Design review of a minibinder against thioredoxin

The target is thioredoxin: MAEVIHATKNDFDKLLADNAVVLVDFWATWCGPCRMVAPIMEQLAVKYAGRAVIAKVDVDEQNELAERFSVMSIPTVIVFKNGTAAAKSVGSRSFDNYCDMLDGALA

The starting design is a 71-residue minibinder: SLAEFLKSMPGKFAFVLGVKRALERLPRGEKREFVRRVARELRKVEPEFAEDIEKAFERKLAREEAEAAAQ

Computed backbone of the complex, before any changes:
């Protein structure tokens, strides 16, 4: 079964190295709109199983990662292609919008 | 205004960073009361955010206390 990966500073680089396309959702427990994005991430994990990895980073627990990618608002979603940021979205978006970002990276 | 600032997510993000910094400077025994005081003031302008903040920081403090007790 496909599932959303909870990435940490210790495994993040390996995650990007091992997977050509990774979508990362930067979130926090106090973020209301992040709660609306969470079920969308579960849907994306199922839809893109075997083609892309869907991950979440808790910015309160992974301060270094949030700083590294200059995350200044949440939710922020970044799609990485071959280890490089290829698309970025700030604020909650629709399932279709995130699919468009992933499809662009997969093309 | 402060109320308008706290309605935006960038404002909330910055606010949370400020609370974290303040907590780092406080003695352990004063941190819970500080969190409760912050939440009380936030309820006046952003009640849902206030609840979220209180829950998040209470969990954080409980985890830190458990880790300290395990030393």
């Amino acid at each position: 079964m496909a599932e959303v990966i909870h990435a940490t500073k210790n495994d993040f680089d390996k995650l990007l190295a091992d997977n050509a396309v990774v979508l990362v959702d930067f979130w926090a427990t106090w973020c209301g709109p992040c709660r609306m994005v969470a079920p969308i991430m579960e849907q994306l994990a199922v839809k893109y199983a075997g083609r892309a990895v869907i991950a979440k980073v808790d910015v309160d627990e992974q301060n270094e990662l949030a700083e590294r990618f200059s995350v200044m608002s949440i939710p922020t979603v970044i799609v990485f292609k071959n280890g490089t940021a290829a698309a970025k979205s700030v604020g909650s978006r629709s399932f279709d919008n995130y699919c468009d970002m992933l499809d662009g990276a997969l093309a | 205004s402060l109320a308008e600032f706290l309605k935006s997510m960038p404002g909330k993000f910055a606010f949370v960073l400020g609370v974290k910094r303040a907590l780092e400077r406080l003695p352990r025994g004063e941190k819970r009361e500080f969190v409760r005081r912050v939440a009380r003031e936030l309820r006046k302008v952003e009640p849902e955010f206030a609840e979220d903040i209180e829950k998040a920081f209470e969990r954080k403090l409980a985890r830190e206390e458990a880790e300290a007790a395990a030393q």

All structures here are computed, and every effect on binding is an estimate drawn from them that no experiment has tested.

The first candidate, F13V/V16A, ranks far worse than the starting design. Beforehand, the binder's Phe13 lies against target Trp30 and the loop from Val71 to Ile74, while binder Val16 also rests on Trp30. With both shortened, the binder has no reliable placement. Lost hydrophobic surface is a likely cause, though neither swap is tested alone.

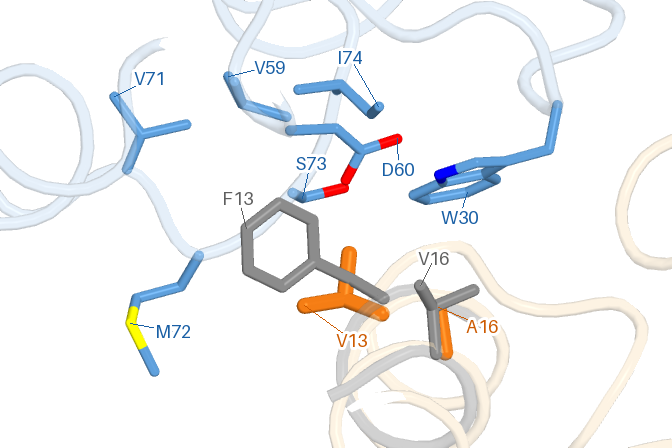
F13V/V16A laid onto the earlier pose near target Trp30 and Val71 to Ile74, with old side chains gray, new ones orange and target residues blue. Here and below, any dashes link polar atoms that lie close in one sampled model; only those that persist from model to model count as bonds in the text.

With F13V/A56F, the modelled interface improves greatly, and this becomes the best design so far. Binder Val13 keeps only the contact with target Trp30. On the binder's fourth helix, however, Ala56 only grazed target Thr29 and Trp30, whereas Phe56 sits against Trp30 and Asp60. The new ring probably more than repays the lost loop contacts.

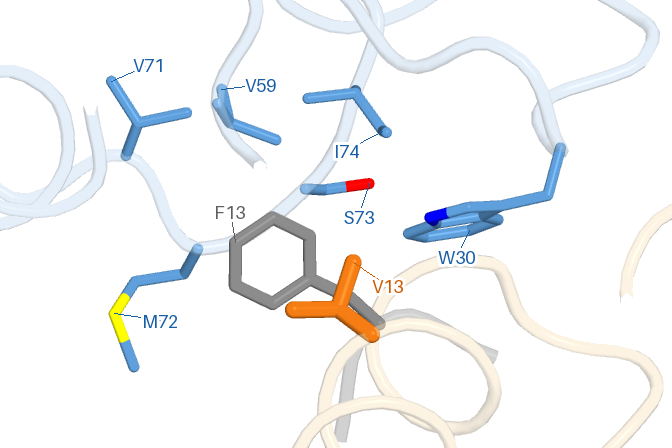
F13V beside target Trp30, Val59 and Val71 to Ile74.

P10A/V13F ranks better again and is carried forward, along with Phe56. The restored Phe13 regains the target's Val71 to Ile74 loop, which suggests that valine was never the source of the previous gain. Binder Pro10 leaned on target Ser73, and Ala10 instead forms a backbone hydrogen bond to it, plausibly because alanine has the amide hydrogen that proline lacks. Either swap could contribute.

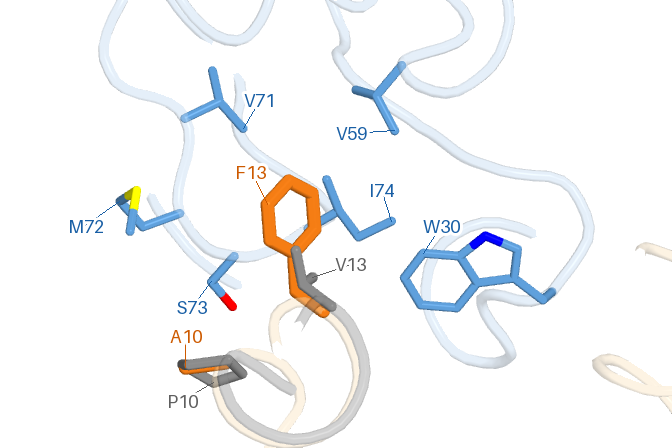
P10A/V13F with target Trp30 and Val71 to Ile74, including Ser73.

K12M/I53F is a far poorer predicted binder than the best design so far. Binder Lys12 only brushed target Trp30, while Ile53 packed against it, and the candidate yields no trustworthy complex. A ring at position 53 may crowd the tryptophan, but its effect cannot be separated from the loss of the lysine.

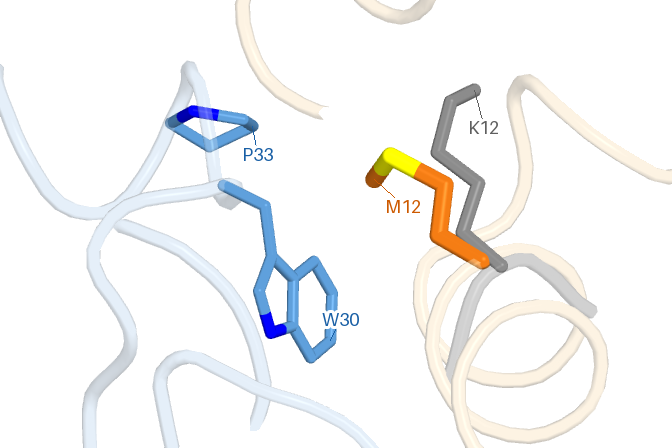
K12M near target Trp30 and Pro33.

D52W/R63H is predicted to be strongly deleterious. Binder Asp52 lay against target Trp30 and formed a salt bridge with Arg35, and binder Arg63 paired with target Glu61. The new binding position is uncertain. Tryptophan cannot supply the charge that complements Arg35, and its bulk may also be hard to accommodate.

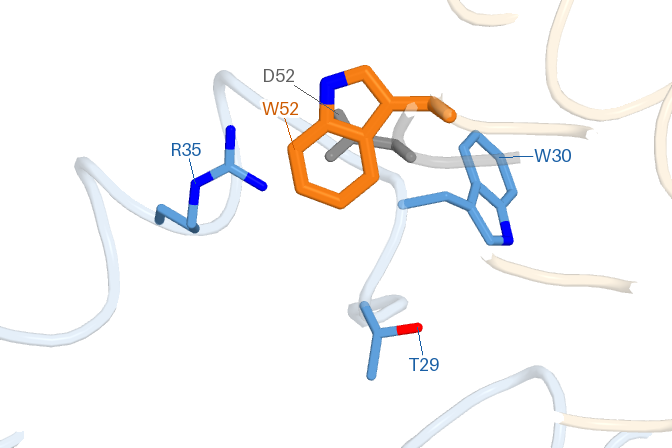
D52W beside target Thr29, Trp30 and Arg35.

K12Q/F56R ranks far worse. It alters the binder's marginal Lys12 and replaces the Phe56 ring that covered target Trp30 and Asp60, leaving no dependable pose. Arginine might look like a natural partner for Asp60, but the result hints that aromatic packing matters more here than an opposite charge.

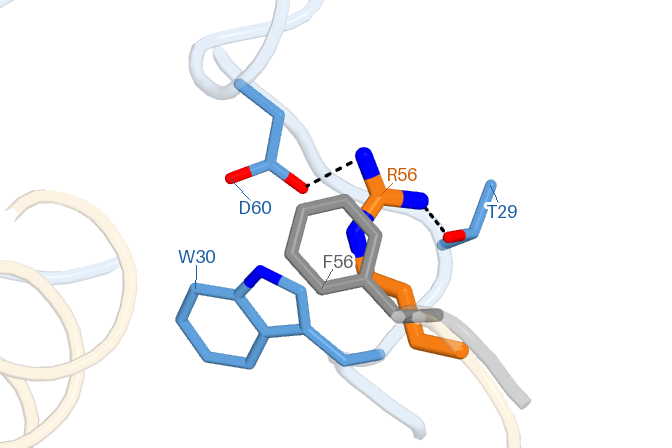
F56R with target Thr29, Trp30 and Asp60.

M9L/K12V/D52I is expected to be a much weaker binder. Binder Met9 spanned target Trp30, Cys31, Pro33 and Ile74, a patch that branched leucine may follow less well than flexible methionine. Binder Ile52 also lacks the charge to pair with target Arg35. With three swaps and no settled complex, these remain possibilities.

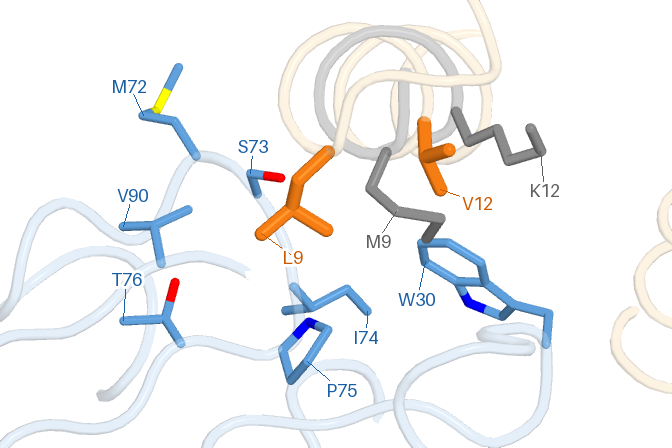
M9L/K12V laid onto the earlier pose near target Trp30 and Met72 to Thr76.

Under K12F/F56Y, the modelled interface deteriorates sharply. Binder Phe56 had packed against target Trp30 and Asp60, and the candidate cannot be placed with confidence. Tyrosine adds only a hydroxyl, so either that polar group fits poorly or the new ring at position 12 intrudes where lysine scarcely reached Trp30. The contacts do not decide the question.

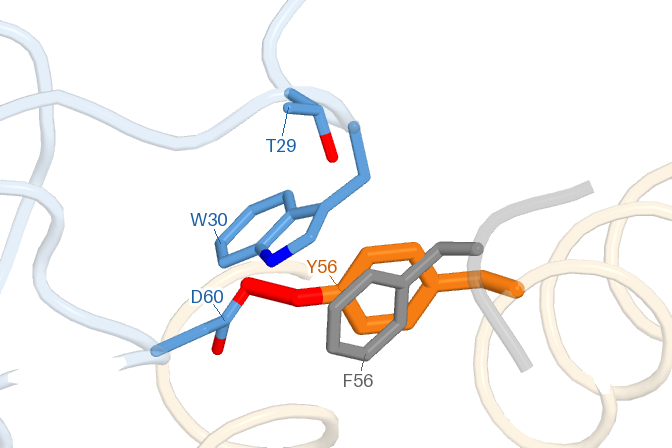
F56Y beside target Thr29, Trp30 and Asp60.

M9V/V16Y/R63N is a much poorer predicted binder, with no convincing pose. Valine is probably too short to reproduce Met9's reach across target Trp30, Cys31, Pro33 and Ile74. Tyrosine may be too large for the space binder Val16 fills beside Trp30, and Asn63 has no charge to offer target Glu61.

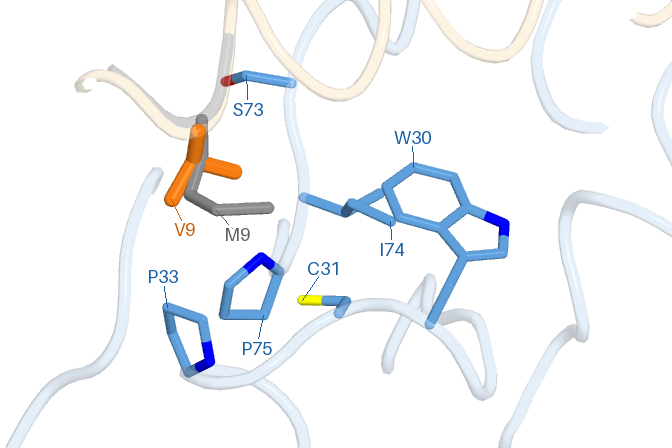
M9V among target Trp30, Cys31, Pro33 and Ile74.

D52P/F56I ranks far worse. Binder Pro52 still meets target Trp30, Ile56 still meets Trp30 and Asp60, and binder Lys12 now settles against Trp30, but the salt bridge to target Arg35 is gone. Proline may also strain the fourth helix, and isoleucine lacks a flat aromatic face. Touching the same residues need not mean fitting them equally well.

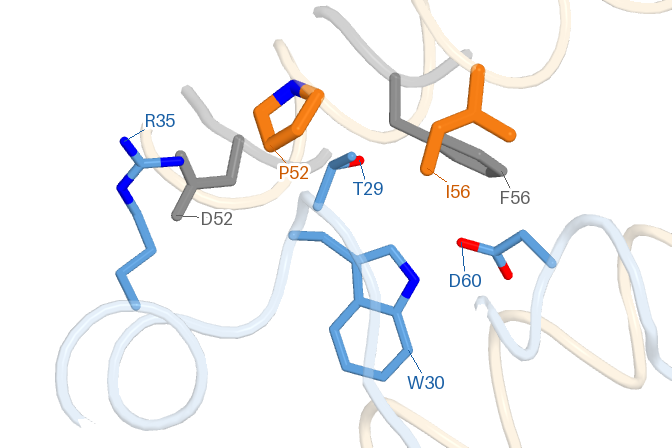
D52P/F56I with target Thr29, Trp30, Arg35 and Asp60.

The pair F13I/F49V is predicted to be highly deleterious. Both binder phenylalanines lay against target Trp30, with Phe13 also covering Val71 to Ile74, and without them no reliable complex emerges. The smaller, branched side chains probably leave the pocket around the tryptophan underfilled.

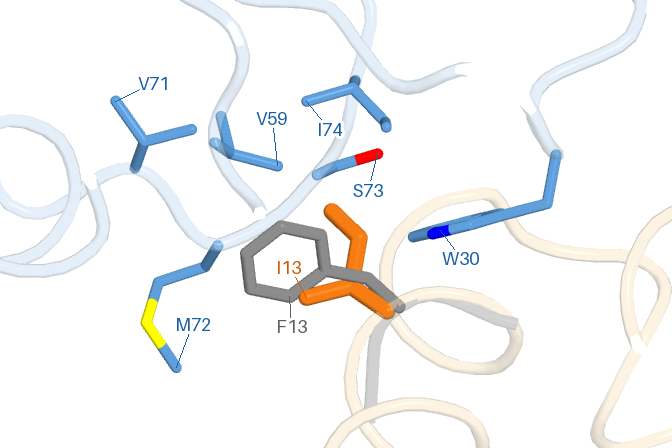
F13I laid onto the earlier pose beside target Trp30, Val59 and Val71 to Ile74.

F13W/D52E also ranks far below the best design so far. Binder Trp13 keeps the phenylalanine's partners and adds target Val59 and Ala66, while Glu52 preserves both the Trp30 contact and the Arg35 salt bridge. However, binder Ala10 loses its hydrogen bond to target Ser73. The larger side chains may push the backbone away from that loop, so wider contact could come at the cost of a close fit.

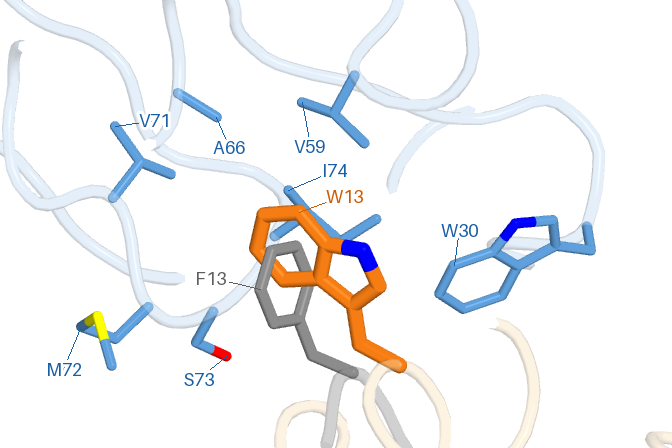
F13W among target Trp30, Val59, Ala66 and Val71 to Ile74.

K7S/E58K/R59E is predicted to be roughly neutral and is not kept. None of these binder positions has a consistent target contact before or after. The salt bridge between binder Arg63 and target Glu61 disappears without evident cost, suggesting that it contributes little.

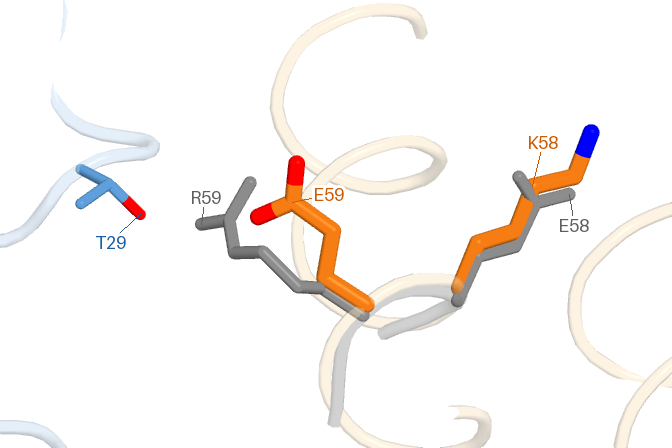
E58K/R59E shown with target Thr29.

L17Q/L42V/R63K is a better predicted binder and becomes the best design so far. Binder positions 17 and 42 make no lasting contact with the target in either form, and Lys63 gives up the arginine's salt bridge to target Glu61. The contacts do not explain the gain, though they again suggest that this bridge is dispensable.

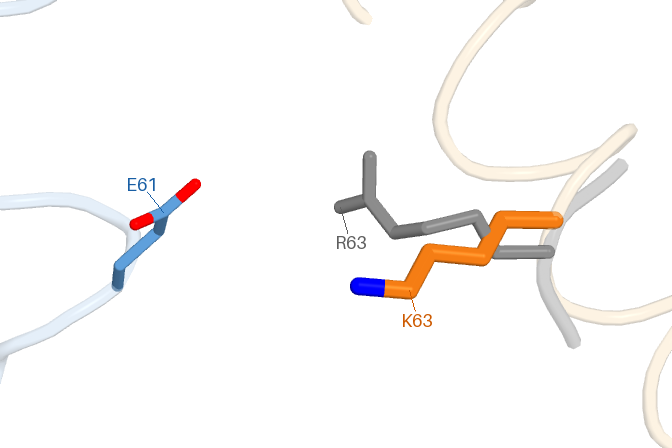
R63K shown with target Glu61.

A10F/F13V ranks worse than that design. Binder Phe10 rests on target Met72, replacing Ala10's hydrogen bond to Ser73. Binder Phe13, which by now also reaches target Val59, gives way to a valine that keeps Trp30, Ser73 and Ile74 but loses Val59, Val71 and Met72. A ring at position 10 apparently does not make up for those losses.

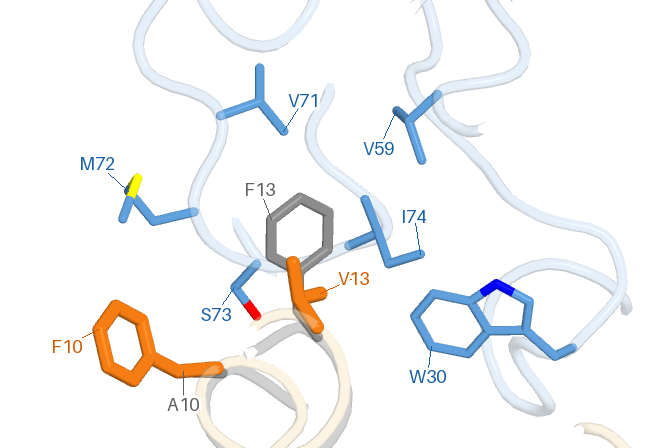
A10F/F13V beside target Trp30, Val59 and Val71 to Ile74.

With M9Q/K12M/F56K, the design is expected to bind far more weakly, and its position on the target is unresolved. Binder Met9 and Phe56 both supplied nonpolar surface to target Trp30. Polar glutamine and charged lysine are likely poor substitutes, and methionine at the peripheral position 12 does not rescue the combination.

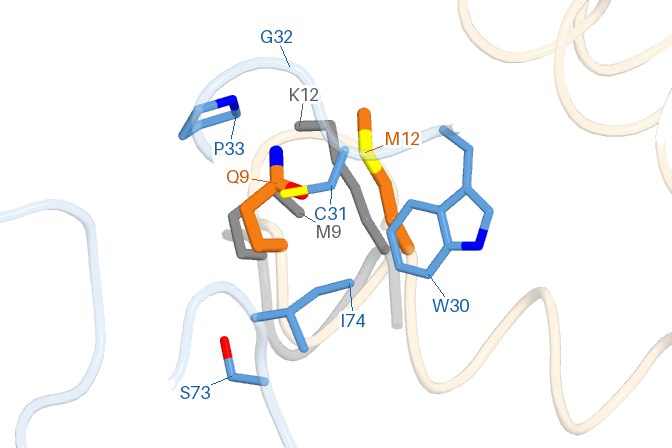
M9Q/K12M near target Trp30 to Pro33, Ser73 and Ile74.

The overall best design carries P10A/L17Q/L42V/A56F/R63K, ranks far better than the start and has a confidently predicted interface: SLAEFLKSMAGKFAFVQGVKRALERLPRGEKREFVRRVAREVRKVEPEFAEDIEKFFERKLAKEEAEAAAQ

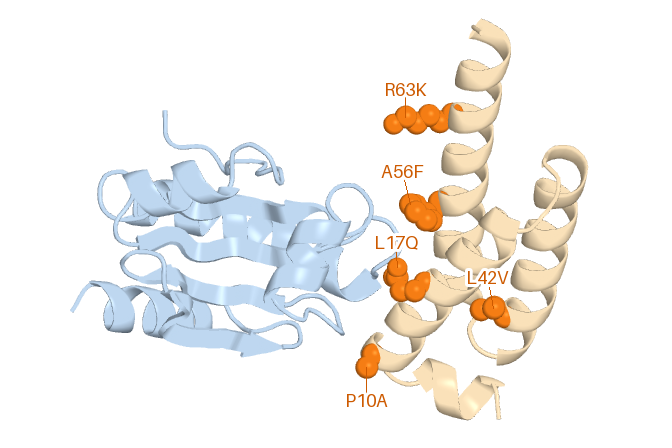
The whole final complex, with the target pale blue, the binder pale orange and the side chains that differ from the start as orange spheres.

The predictions favor a binder that surrounds thioredoxin's Trp30 with nonpolar side chains: Met9, Phe13 and Val16 from the second helix, and Phe49, Ile53 and Phe56 from the fourth. Position 9 appears to suit a flexible hydrophobic chain that also reaches target Cys31, Pro33 and Ile74. Phenylalanine is favored at 56 and at 13, where it covers the target's Val71 to Ile74 loop, although valine at 13 is workable alongside Phe56. Among polar contacts, the best model has a small Ala10 whose backbone bonds to target Ser73, Asp52 paired with target Arg35, and Lys20, which was never varied, paired with target Asp60. A bridge to target Glu61 seems unnecessary.

The predictions disfavor shrinking several side chains around Trp30 at once, adding bulk at binder positions 13, 16 or 53, putting polar or charged groups at 9 or 56, and replacing Asp52, whether with proline or a hydrophobic residue. Because every candidate combines swaps, these preferences are inferences from combinations, and no single position has been tested in isolation.